The target is a putative transcriptional regulator from Paenibacillus, possibly a single domain of it. Its site is a mostly helical surface where hydrophobic side chains lie among charged ones, and the binder is a nanobody.

Target sequence: MLIRSNLKKLIEPKGLSVRKVARDINYRLGSVQDMYNDQMERYPRELLTKLCVYLECNIGDLLVLDEEKTTEE

Starting nanobody: DVQLQASGGGSVQAGGSLRLSCVASQNLDSFIAMGWYRQVPGSQRERVALIMDDVVINAGSVEGRFTISRDNAKNSIYLQMNNLKPEDSAVYYCRADLRSYYWGQGTQVTVSS

In silico complex, binder last:
Amino acid sequence: MLIRSNLKKLIEPKGLSVRKVARDINYRLGSVQDMYNDQMERYPRELLTKLCVYLECNIGDLLVLDEEKTTEE
Amino acid sequence: DVQLQASGGGSVQAGGSLRLSCVASQNLDSFIAMGWYRQVPGSQRERVALIMDDVVINAGSVEGRFTISRDNAKNSIYLQMNNLKPEDSAVYYCRADLRSYYWGQGTQVTVSS
Repeated sequence: MLIRSNLKKLIEPKGLSVRKVARDINYRLGSVQDMYNDQMERYPRELLTKLCVYLECNIGDLLVLDEEKTTEE
Repeated sequence: DVQLQASGGGSVQAGGSLRLSCVASQNLDSFIAMGWYRQVPGSQRERVALIMDDVVINAGSVEGRFTISRDNAKNSIYLQMNNLKPEDSAVYYCRADLRSYYWGQGTQVTVSS
């Protein structure tokens, strides 16, 4: 099981780009991009806090624990 | 403990303007974010504007008519509300986010046609 970022699924339906999100929360573009691509190994508290406040979501909406495998997709 | 005091509500005819104020009990730079929310009876509070650090974000539903601003010297944020519509009638709350979140008391805005 691996913790995964759900940022892409949260911002795409709202029509928000990574660049706009990074600008709106005043955070480094590269870090927001890494969260969007689910490529971040260590999650800064400030980034998680700003994203949850900005998106009006709970931490469990932003970071999810995947069940191992099942699969192939 | 953080205290927020909102004011500036009232009655206005459609097309009119109001300016809401929210005074914080401490320096605004200590907050992660501050914002304005509104609520009509039976609905959840809706965010209409947010300031995160120094970045201003306005809700799309009120974009162009409402402007949030801050004055650090007065520990205050404001909501300038222009071209008001009856649909804007609600109780307006300010909110601050720090280690916890804090709400001001509501201020009623009533827009009549």

All structures and outcomes here are computed predictions, judged at the interface, not measurements. Numbering is sequential along each chain rather than by an antibody scheme, and residues belong to the binder unless marked as the target's.

At the start, CDR2 makes most of the contacts. M52 lies against target I25, K50, V53 and Y54, while L50 meets target Y54, V55 meets target D24, and I57 touches both. D53 hydrogen-bonds to target N26 and forms a salt bridge with target K50, close to the like-charged target E46. I32 in CDR1 rests on target T49. Framework R47 hydrogen-bonds to the backbone of target V53 and Y54 and pairs with target E56.

The first mutant carries L50->M and, in CDR3, D97->N, which leave the predicted interaction essentially undisturbed. M50 keeps target Y54 and also reaches target V53, which N97 only grazes, as D97 does. The added contact brings no evident benefit, and the starting design stays.

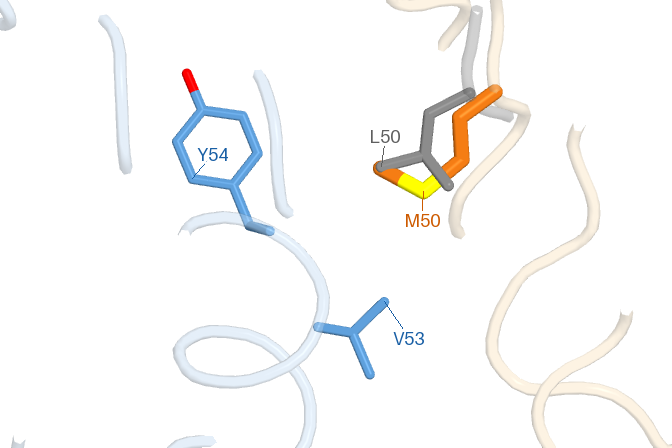
L50->M beside target V53 and Y54, with the old side chain gray, the new one orange and target residues blue. These views use one predicted model apiece and draw its polar contacts as dashes; the text counts only contacts that most of the models share.

The takeaway for M52->W with D53->Y is that predicted binding deteriorates sharply. The nanobody no longer has a reliable placement. Two large rings may not fit where methionine and aspartate sit, and tyrosine cannot supply the salt bridge to target K50.

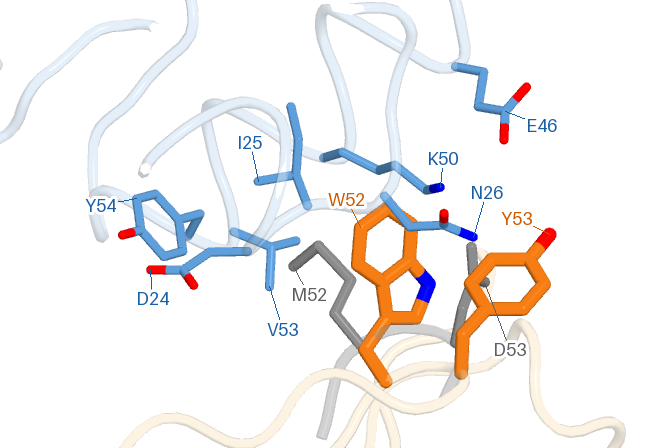
M52->W and D53->Y laid onto the earlier pose, near target I25, N26, K50 and Y54.

When it comes to L50->Y, M52->Y and I57->R, modelled binding gets much worse. No dependable pose emerges, so the new contacts are unknown. All three original side chains touch target Y54, and larger, more polar ones may crowd that patch.

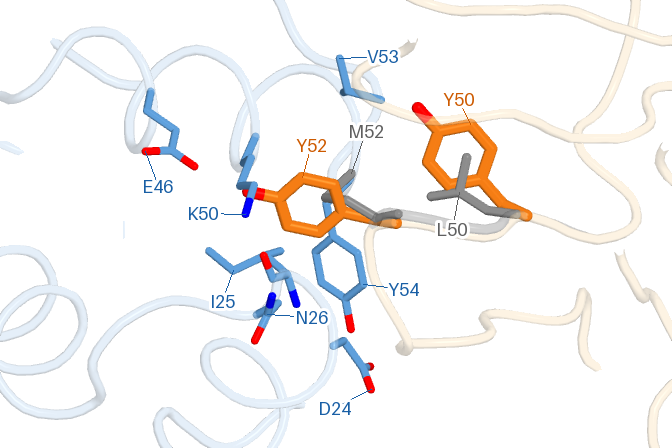
M52->Y and L50->Y laid onto the earlier pose, near target I25, K50, V53 and Y54.

Due to L50->P and V55->I, the predicted interaction is severely undermined. The packing on target Y54 and D24 gives way to an uncertain pose. Proline restricts the backbone and lacks an amide hydrogen, making it the likelier cause, though neither replacement is tested alone.

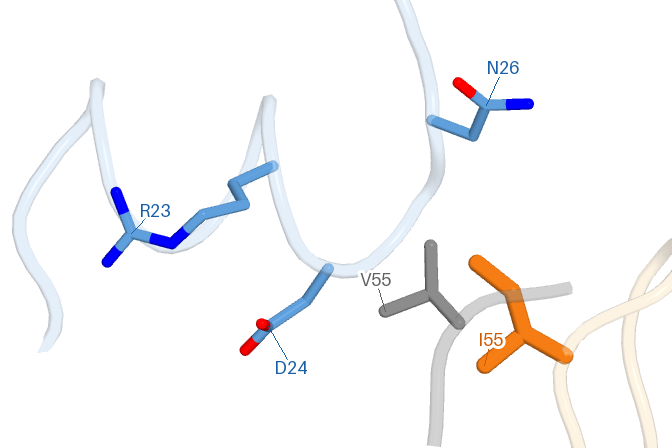
V55->I beside target R23, D24 and N26.

For L50->F with I57->L, the takeaway is that computed binding holds steady. F50 meets target Y54 as leucine does, while L57 keeps target D24 but leaves target Y54. Position 50 apparently has room for a ring. Neither replacement is kept.

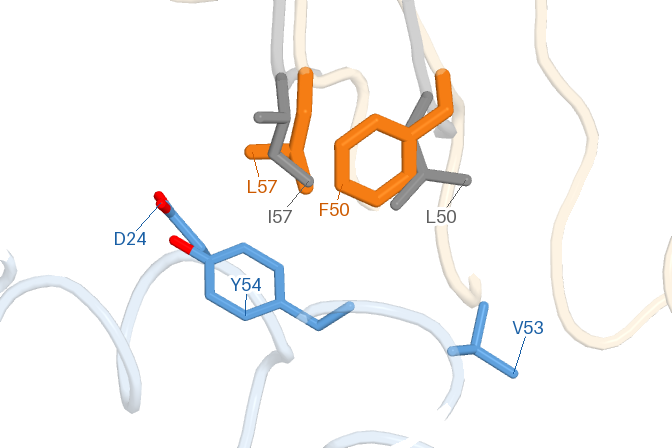
I57->L and L50->F with target D24, V53 and Y54.

Now, with D53->V and V55->D, predicted binding stays about where it was. The new valine touches target N26 but gives up the hydrogen bond, the salt bridge and the charge near target E46. D55 finds no lasting partner, the pose shifts, and I57 leaves target D24 and Y54. The contacts do not explain why so much loss costs so little. The starting design stays.

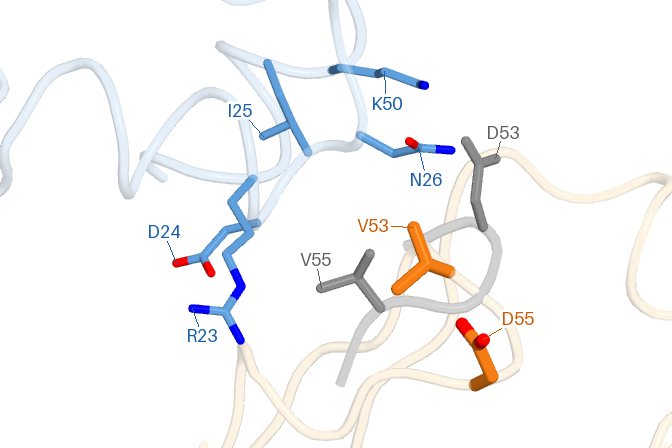
D53->V and V55->D among target R23, D24, I25, N26 and K50.

Owing to L50->E, M52->T and D97->E, the modelled interaction is greatly weakened. The complex has no well-defined arrangement. Plausibly, a charge at 50 and a short polar residue at 52 are poor substitutes for hydrophobic packing around target Y54.

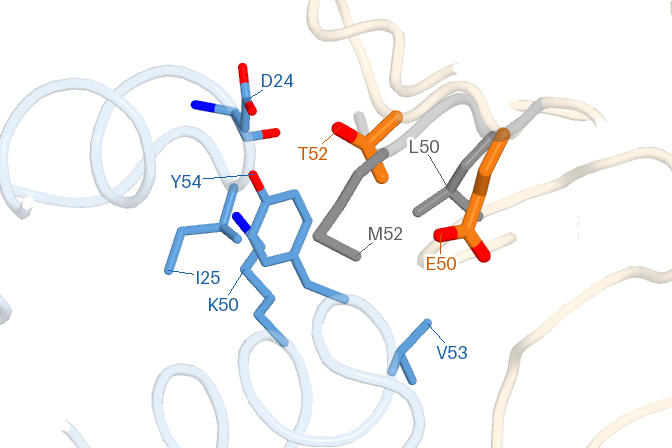
M52->T and L50->E laid onto the earlier pose, near target I25, K50, V53 and Y54.

The result for L50->W with M52->D is that predicted binding deteriorates badly. Again the placement is unresolved. Aspartate is costly to bury where methionine covers target I25 and V53, and the bulk of tryptophan may add to the trouble.

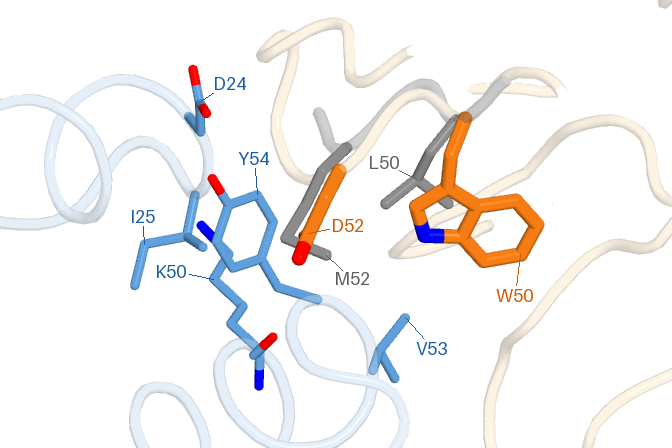
M52->D and L50->W laid onto the earlier pose, near target I25, K50, V53 and Y54.

When it comes to V55->S and I57->S, predicted binding gets much better. Both serines keep contact with target D24, and S55 adds a hydrogen bond to the backbone of target R23. Position 57 lets go of target Y54, and D53 no longer sits close to target E46. Small hydroxyl groups probably suit this charged edge better than hydrophobic branches, although the two contributions cannot be separated. This mutant becomes the best design so far.

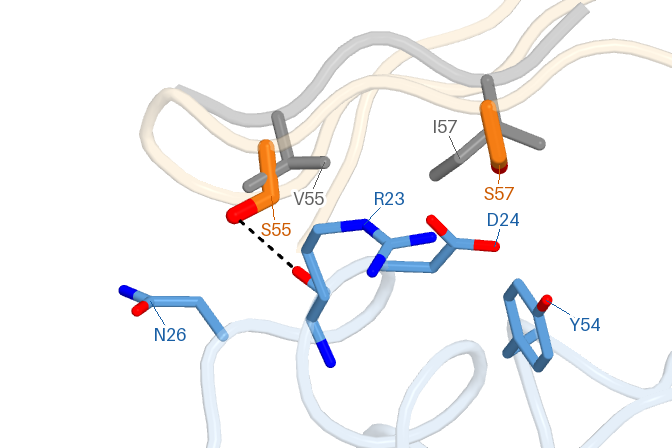
V55->S and I57->S with target R23, D24, N26 and Y54.

Due to L28->T in CDR1, M52->L and S57->I, the computed interaction is strongly undermined. Position 28 stays off the target, and L52 has the same partners as methionine. I57 regains target Y54, L50 moves from target Y54 to target V53, and D53 presses on target K50 while again nearing target E46. Undoing a serine may matter, as may leucine's shape. The mutant is dropped.

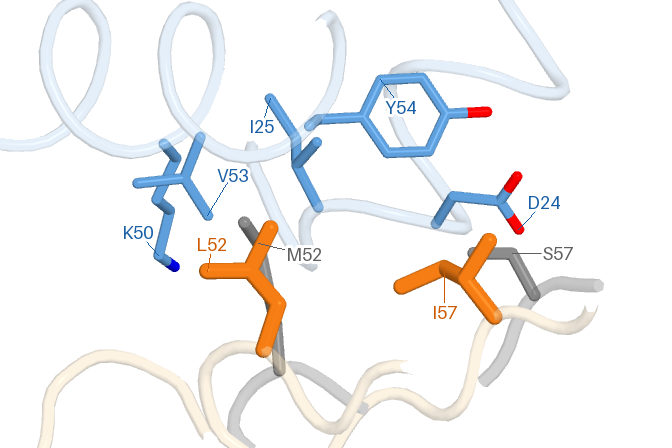
M52->L and S57->I with target D24, I25, K50, V53 and Y54.

The takeaway for I32->V with V56->L in CDR2 is that modelled binding deteriorates steeply. V32 still touches target T49, and L56 loses only a faint contact with target D24. R47 even shows a salt bridge to target E56, and L50 picks up target V53. These contacts do not account for the decline, and both original residues stay.

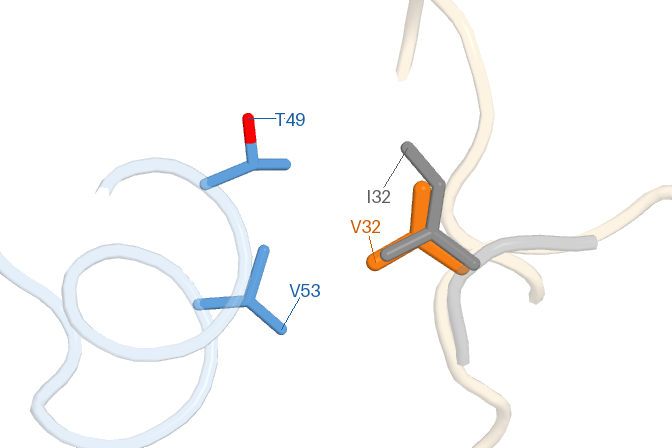
I32->V beside target T49 and V53.

Now, with L28->I, M52->I and N58->Y, predicted binding gets better. I52 holds target I25 and K50 but no longer reaches target V53 or Y54. D97 settles against target V53, and D53 is again near target E46. Neither position 28 nor position 58 in CDR2 has a stable target contact before or after. A compact, branched isoleucine may fit well, or the other replacements may shape the loops indirectly. All three join the serines in the best design so far.

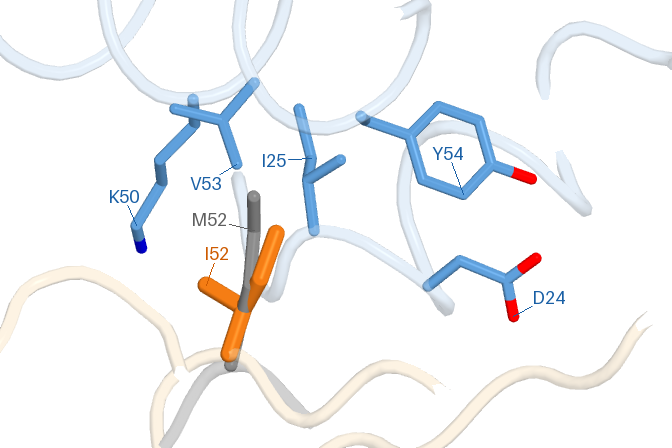
M52->I among target D24, I25, K50, V53 and Y54.

Due to A33->S in CDR1, S55->R and S57->D, the predicted interaction is heavily undermined. Position 33 still only brushes target V53. R55 keeps the backbone bond to target R23 and trades packing on target D24 for packing and a hydrogen bond at target N26. D57 forms a salt bridge with target K20 but puts a negative charge beside target D24. That repulsion, or the cost of ordering arginine, may outweigh the new bonds.

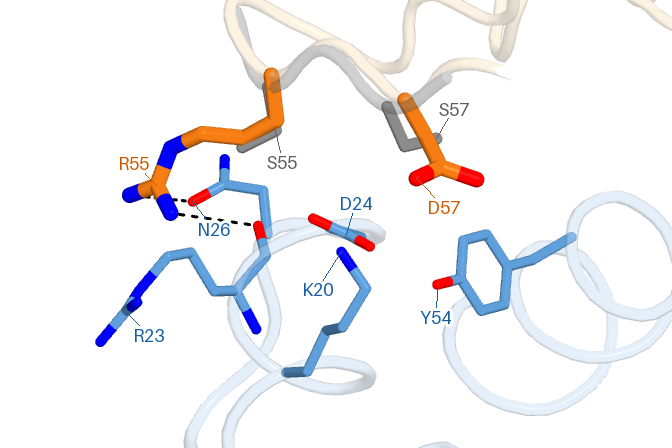
S55->R and S57->D with target K20, R23, D24, N26 and Y54.

For I52->F, S55->R and V56->I, the upshot is that computed binding deteriorates greatly. F52 adds target V53 and Y54 to isoleucine's partners, R55 keeps serine's contacts and adds a hydrogen bond to target N26, and position 56 still skims target D24. However, I32 loses target T49, suggesting that the added bulk disturbs the fit elsewhere.

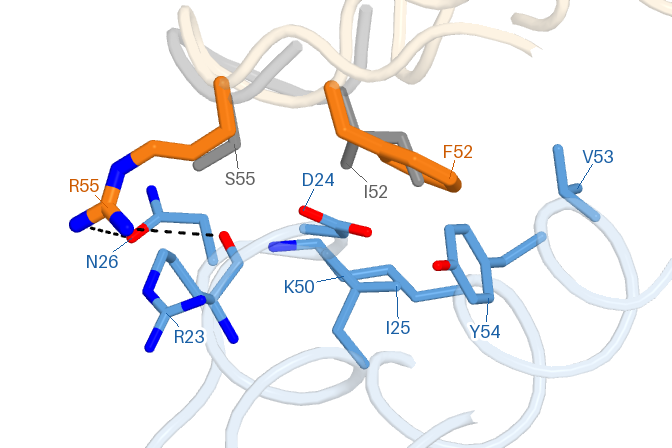
I52->F and S55->R with target R23, D24, I25, N26, K50, V53 and Y54.

When it comes to A33->G and D97->Y, modelled binding stays roughly where it was. G33 loses a marginal contact with target V53, Y97 rests on that residue as aspartate does, and Y37 gains a hydrogen bond to target E56. The changes may be minor or may cancel, and neither replacement is carried forward.

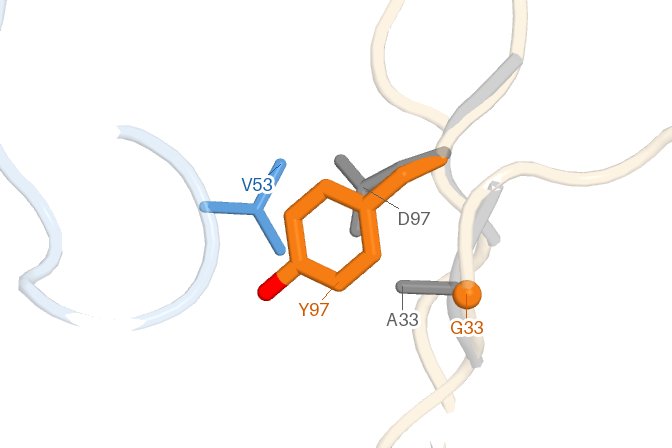
D97->Y and A33->G beside target V53.

With S55->Q and S57->G, the predicted interaction is much weakened. Q55 touches target D24 and N26 but lacks the backbone bond to target R23, and G57 loses its hold on target D24. Giving up these short-range serine contacts is a likely cause.

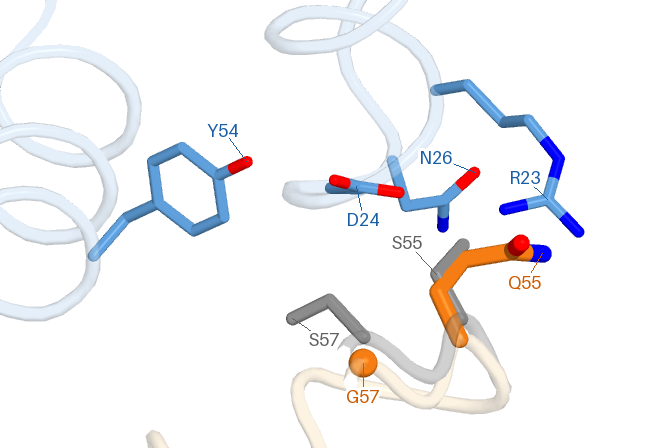
S55->Q and S57->G with target R23, D24, N26 and Y54.

The best design overall carries L28->I, M52->I, V55->S, I57->S and N58->Y. It is predicted to bind far better than the start, with a confidently modelled interface.

Final sequence: DVQLQASGGGSVQAGGSLRLSCVASQNIDSFIAMGWYRQVPGSQRERVALIIDDSVSYAGSVEGRFTISRDNAKNSIYLQMNNLKPEDSAVYYCRADLRSYYWGQGTQVTVSS

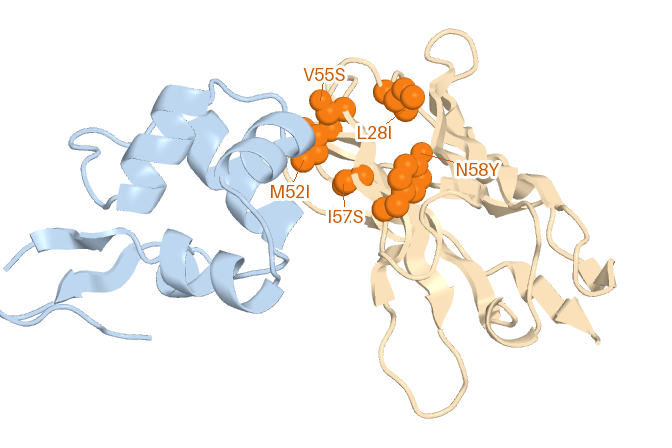
The whole final complex, with the target pale blue, the binder pale orange and side chains that differ from the start as orange spheres.

Against this target, the predictions favor a CDR2 with a hydrophobic center and a small, polar edge. At 52 they favor isoleucine or methionine against target I25 and K50. Mutants with aromatic residues, polar residues or even leucine there fare much worse, though always alongside other replacements. Position 50 takes leucine, methionine or phenylalanine against target Y54. At 55 and 57, the preference is for a pair of serines beside target D24, with S55 bonding to the backbone of target R23.

Around this core, the favored design keeps I32 on target T49, R47 on the backbone of target V53 and Y54, D53 between target N26 and K50, and D97 on target V53. The last two binder positions appear tolerant of change. The predictions argue against proline or a charge at 50, long side chains at 55, aspartate or glycine at 57, and I32->V combined with V56->L. They favor a close fit over extra contacts, since mutants can gain hydrogen bonds or salt bridges and still be predicted to bind far worse.